Biochemist: The target is a tail tube protein from an uncultured Caudovirales phage, and the binder is a nanobody.

Target: MATVVITGRDISLSFTGGTDIEAQATSAVLTKVNERQEYQTLDGTAYKTTNISGTFALSMLADWGKMNSVCEALWTAAESAPDTDITITLTAATGAQFQFPVKPEFPTAGGSGIDAQTVDFEFTVSGGAVTETFS

Starting nanobody: QVQLQESGGGLVQAGGSLRLSCAASGTISSSYYWGWYRQAPGKQREWVAGIFFRGNTNYADFVKGRFTISRDNAKNTVFLQMNSLKPEDTAVYYCNRRAFGQSKPDAPWGKGTQVTVSS

Where does it sit?

Structural biologist: On a helix bearing the target's Glu72, Trp75, Thr76 and Glu79, and on loops bearing Trp64, Phe106 and Ile114. Numbering is sequential along each chain, not by an antibody scheme. All structures and binding effects here are computed, not measured.

Biochemist: Does F52L/F53W leave binding better or worse?

Structural biologist: Far worse, by prediction. In CDR2, Phe52 rests against the target's Trp64, Glu72 and Trp75, and Phe53 against Trp64 and Ile114. The mutant has no reliable placement. Shape may matter as well as hydrophobicity, but either change could be responsible.

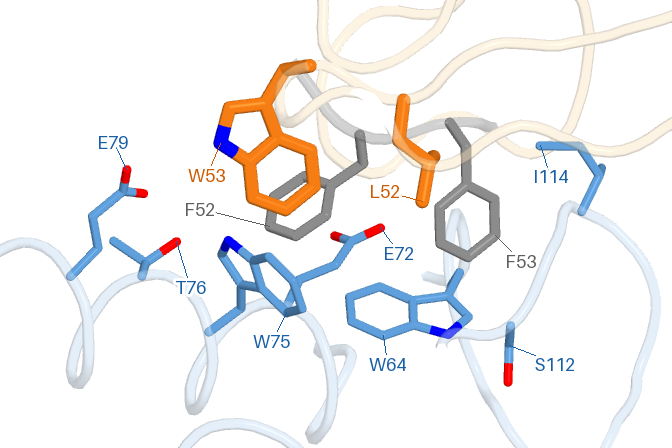
F52L/F53W near target Trp64, Glu72, Trp75 and Ile114, with old side chains gray, new ones orange and target residues blue. Here and below, any dashes link polar atoms that lie close in one sampled model; a bond that most other predictions lack is treated as absent in the text.

Biochemist: Is F53I/R54L worth making?

Structural biologist: Probably not; binding is predicted to fall. Ile53 loses the target's Trp64 and only grazes Ile114. Arg54 lay against target Trp64 and Gly65, whereas Leu54 meets Gly65 and Ile114. The binder's Tyr32 picks up Trp64 and Trp75, apparently without compensating.

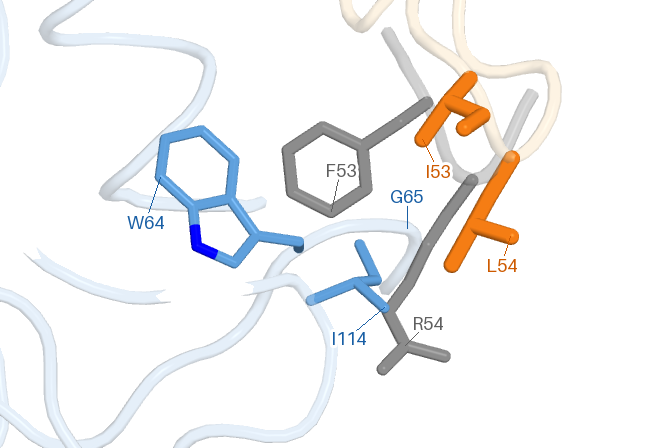
F53I/R54L with target Trp64, Gly65 and Ile114.

Biochemist: Which binds more tightly, F100G/S103G or the starting design?

Structural biologist: The mutant is predicted to, and it becomes the working design. In CDR3, Phe100 contacted the target's Trp64, Gly113 and Val119, while Gly100 just brushes Gly113. Residue 103 skims target Phe106 and Pro107, and now Trp75 too. These contacts don't explain the gain; perhaps glycine's flexibility lets the loop settle more comfortably.

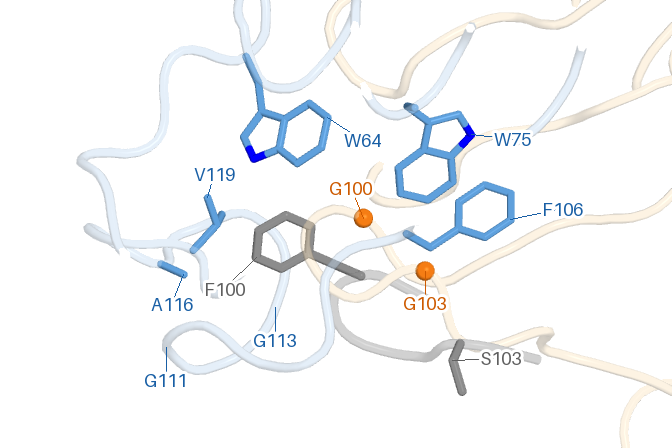
F100G/S103G with target Trp64, Trp75, Phe106, Gly113 and Val119.

Biochemist: Tell me whether adding G101F/G103I helps or hurts.

Structural biologist: It hurts predicted binding. Gly101 lightly touched the target's Trp64, Pro107, Ala109 and Val119, but Phe101 finds no lasting partner. Ile103 grazes target Pro107 and Thr108, leaving Trp75 and Phe106. The added bulk seems to buy no useful packing.

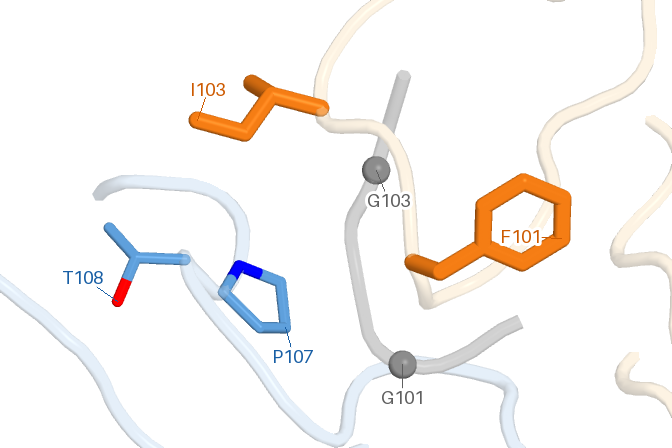
G101F/G103I with target Pro107 and Thr108, the old binder overlaid on the new pose.

Biochemist: What about S31T in CDR1? Worth it?

Structural biologist: Not for binding; little change is expected. Serine and threonine both just reach the target's Ile114. The binder's Ser30 gains Ile114 and its Tyr32 gains Trp64 and Gly113, while its Arg98 loses Phe106, so the effects may cancel. Ser31 stays.

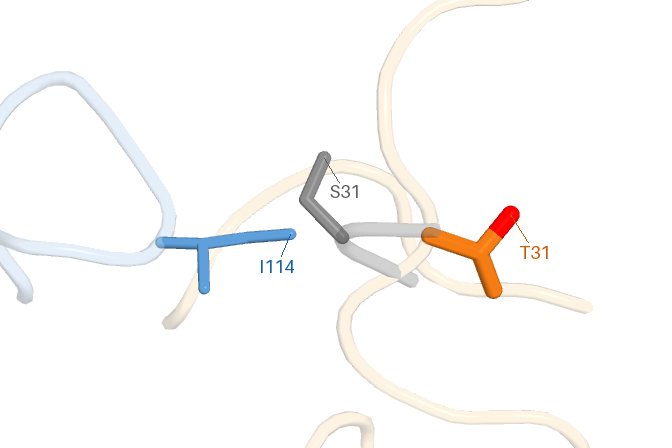
S31T beside target Ile114.

Biochemist: Compare Y33F/R98L with the working design. Which holds more tightly?

Structural biologist: The working design, by a large predicted margin. The binder's Tyr33 lies against target Trp75 and Glu79, hydrogen bonding to the latter, and its Arg98 meets Trp75 and Phe106. The mutant cannot be placed confidently. Removing a hydroxyl and a positive charge near a glutamate is plausibly costly, though the two effects can't be separated.

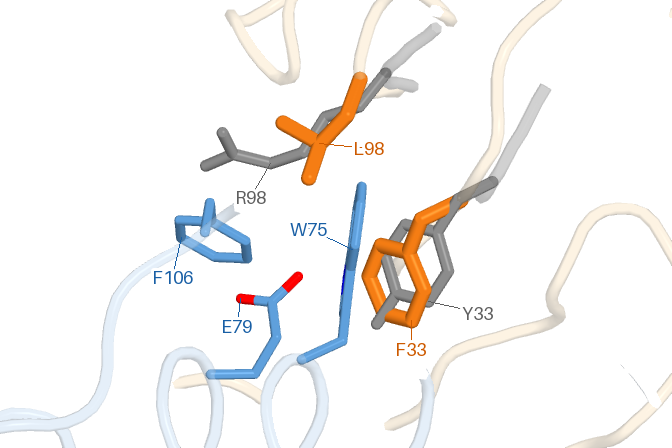
Y33F/R98L overlaid on the earlier pose, with target Trp75, Glu79 and Phe106.

Biochemist: Is binding better or worse with R54L alone?

Structural biologist: Much worse, as modelled. The pose shifts, residue 54 trades the target's Trp64 and Gly65 for Trp75, and the binder's Phe53 loses Ile114. Leucine may favor burial where arginine can stay partly solvated. The earlier mutant containing R54L suffered less, but it also carried F53I and the original CDR3.

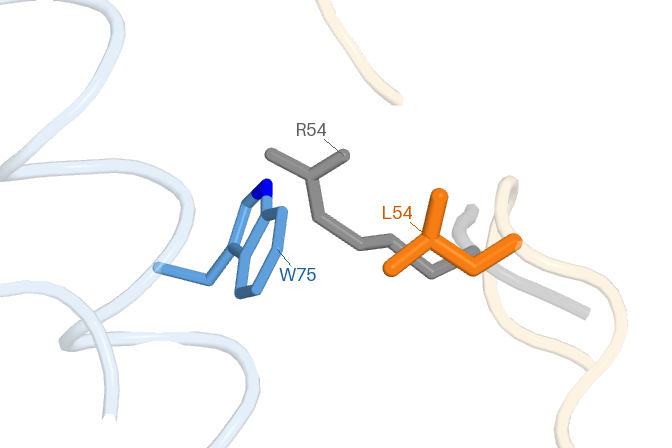
R54L with target Trp75, the old binder overlaid on the new pose.

Biochemist: Would P105T be worthwhile?

Structural biologist: Probably, yes. A gain in binding is predicted, and it joins the working design. Neither proline nor threonine at this CDR3 position keeps contact with the target. Elsewhere, the binder's Ser30 gains target Ile114 and its Tyr32 gains Trp64 and Trp75, although its Tyr33 loses the hydrogen bond to Glu79. The benefit looks indirect, perhaps from releasing proline's backbone constraint.

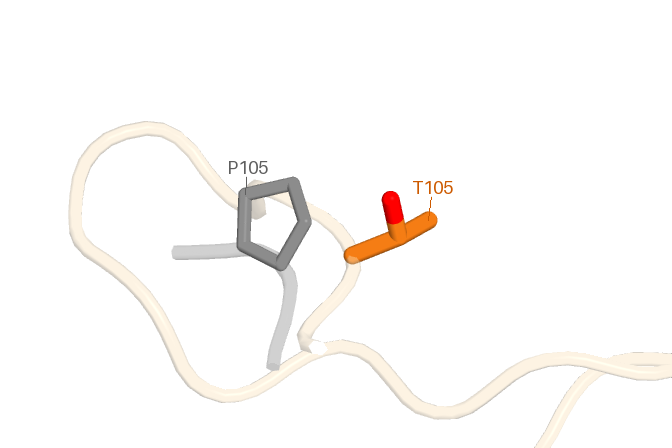
P105T, with no target residue near enough to draw.

Biochemist: With Thr105 in place, which binds more tightly, S31T or the working design?

Structural biologist: The working design, the prediction says. Ser31 brushed the target's Ile114, but Thr31 has no stable contact. The binder's Trp47 gains target Thr76, yet its Arg98 loses packing against Glu79 and Phe106, and its Gln102 loses a backbone hydrogen bond to Pro107. A previously neutral change can apparently become costly once its surroundings differ.

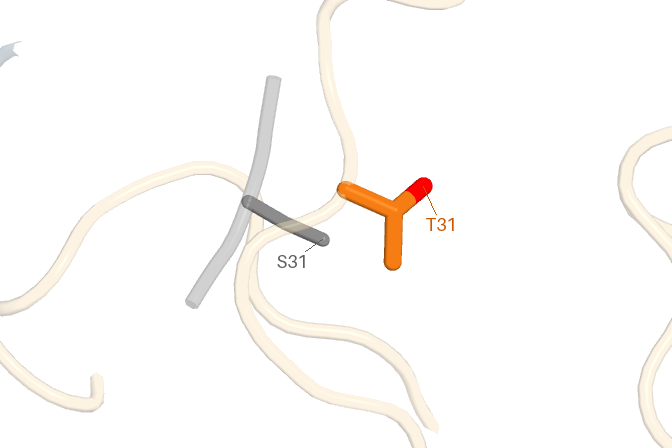
S31T, with no target residue within drawing range.

Biochemist: Does S30P/Y33H strengthen or weaken binding?

Structural biologist: It is predicted to weaken it greatly. Ser30 sat against the target's Ile114, and Tyr33 against Trp75 and Glu79; now no dependable pose emerges. Proline could distort CDR1, and histidine offers a smaller, more polar ring, but neither is isolated here.

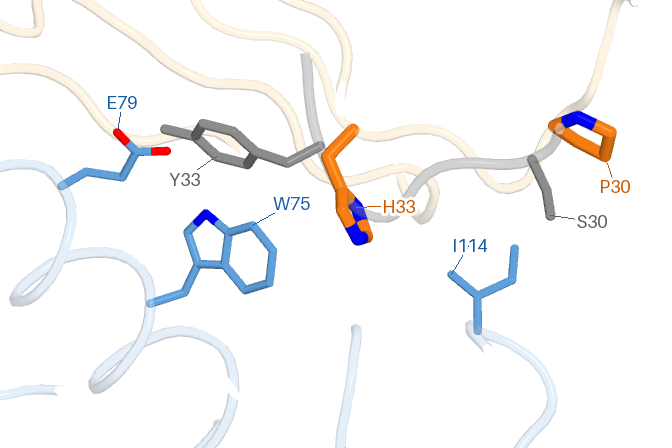
S30P/Y33H overlaid on the earlier pose, with target Trp75, Glu79 and Ile114.

Biochemist: Is there a case for Y32R?

Structural biologist: Probably not; binding is expected to drop. Tyr32 spans the target's Trp64, Trp75, Gly113 and Ile114, while Arg32 merely skims Ser112. The binder's Ser30 also loses Ile114, though its Tyr33 regains the hydrogen bond to Glu79. This largely nonpolar patch seems to suit a ring better than a charge.

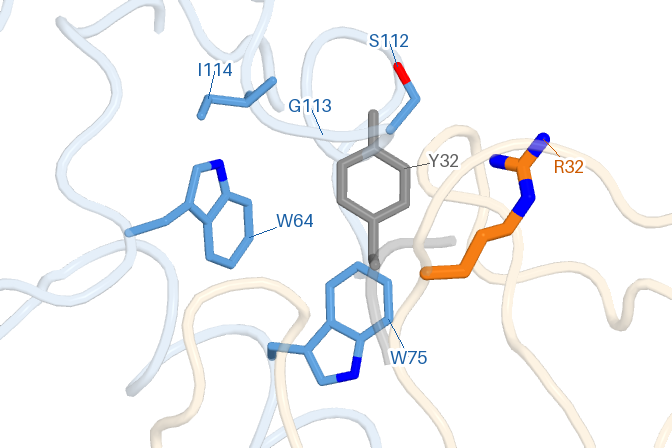
Y32R with target Trp64, Trp75, Ser112, Gly113 and Ile114.

Biochemist: Set F53S/G103S against the working design. Which is tighter?

Structural biologist: The working design is computed to be far tighter. The mutant lacks a convincing pose. Gly103 only brushed the target's Trp75, Phe106 and Pro107, and the starting design tolerated serine there. Removing Phe53's ring from target Trp64 and Ile114 is therefore the likelier cause, though that is an inference.

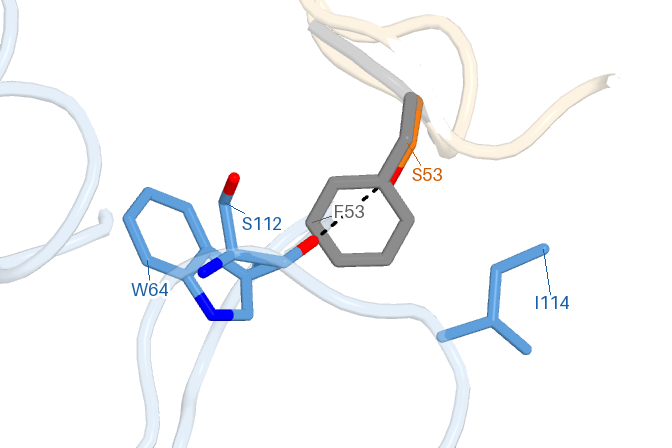
F53S with target Trp64, Ser112 and Ile114.

Biochemist: Better or worse with N56Y/G103R?

Structural biologist: Far worse in predicted binding. The binder's Asn56 hydrogen bonded to target Glu72, and its Gly103 sat lightly by Trp75, Phe106 and Pro107. Tyrosine might break that bond, or arginine might crowd CDR3. The mutant's placement is too uncertain to say which.

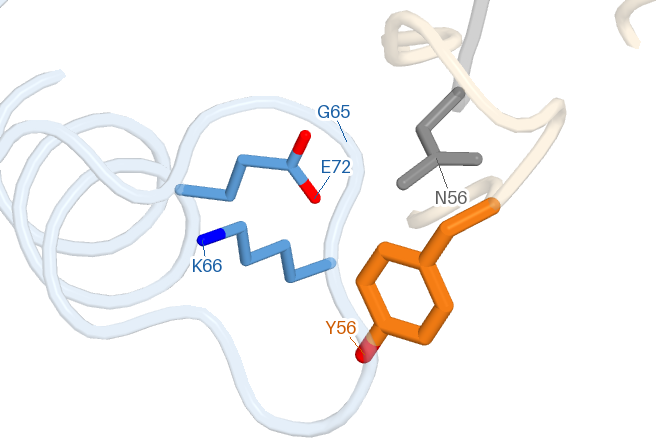
N56Y with target Gly65, Lys66 and Glu72.

Biochemist: Would F52Q pay off?

Structural biologist: Probably not; a steep fall in binding is predicted. Phe52 covered the target's Trp64, Glu72 and Trp75, and this change alone leaves no trustworthy pose. A flexible polar amide is presumably a poor substitute for a ring against two tryptophans.

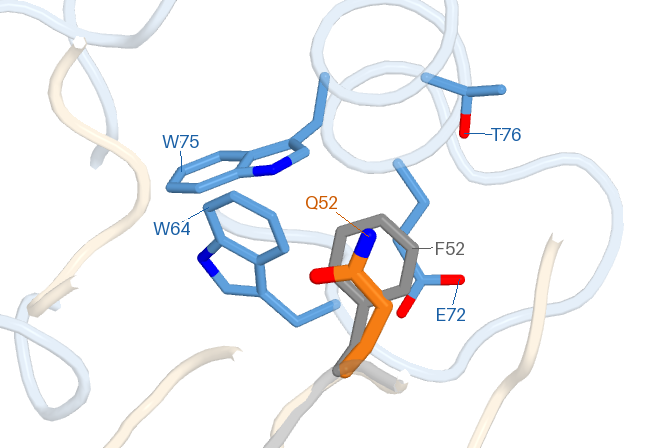
F52Q overlaid on the earlier pose, with target Trp64, Glu72, Trp75 and Thr76.

Biochemist: Which binds better, Y33D/G101R or the working design?

Structural biologist: The working design, by a wide computed margin. Tyr33 leaned on the target's Trp75 and Glu79, and Gly101 grazed Pro107, Thr108 and Ala109. The mutant has no clear binding position. Aspartate could repel Glu79, and arginine may not fit where glycine did.

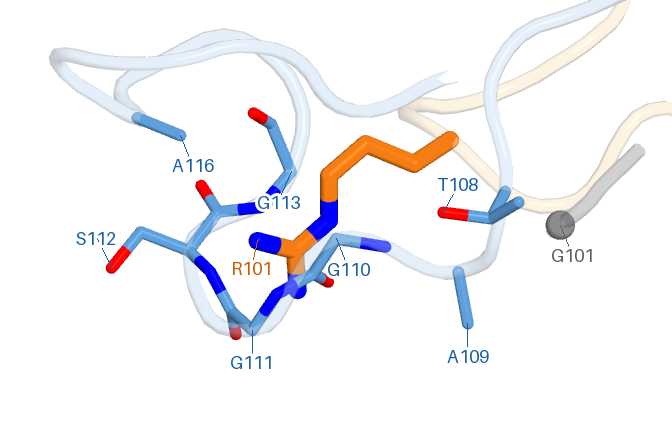
G101R overlaid on the earlier pose, with target Thr108 through Gly113 and Ala116.

Biochemist: So which design is best overall?

Structural biologist: The one carrying F100G/S103G/P105T. It is predicted to bind far better than the start, with a confidently modelled interface.

Final nanobody: QVQLQESGGGLVQAGGSLRLSCAASGTISSSYYWGWYRQAPGKQREWVAGIFFRGNTNYADFVKGRFTISRDNAKNTVFLQMNSLKPEDTAVYYCNRRAGGQGKTDAPWGKGTQVTVSS

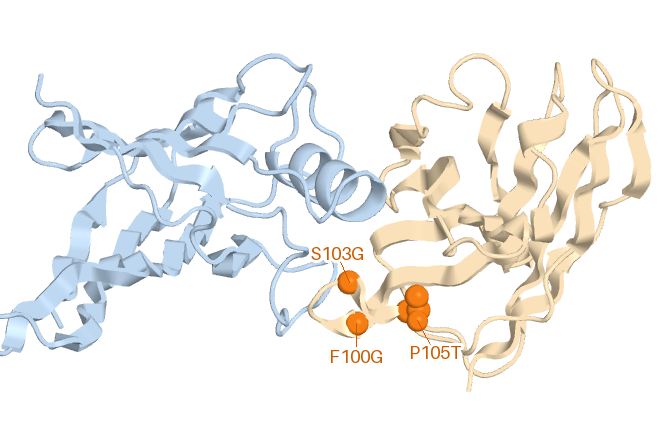
The final complex, target pale blue and binder pale orange, with side chains that differ from the start as orange spheres.

Biochemist: What does this target want from a binder?

Structural biologist: The predictions favor aromatic rings over its Trp64, Trp75 and Ile114, supplied by the binder's Tyr32, Tyr33, Phe52 and Phe53. Single changes support Tyr32 and Phe52 most directly. Polar partners line the target helix: the binder's Asn56, Asn58 and Tyr37 hydrogen bond to Glu72, Thr76 and Glu79 respectively, and its Arg98 forms a salt bridge with Glu79. Binder Trp47 adds packing there, and Gln102 makes a backbone bond to target Pro107.

Within the binder, they also favor arginine over leucine at 54, serine at 31, glycines at 100, 101 and 103, and threonine over proline at 105. They argue against adding bulk at those glycines, or trading the aromatic rings for small, polar or charged side chains.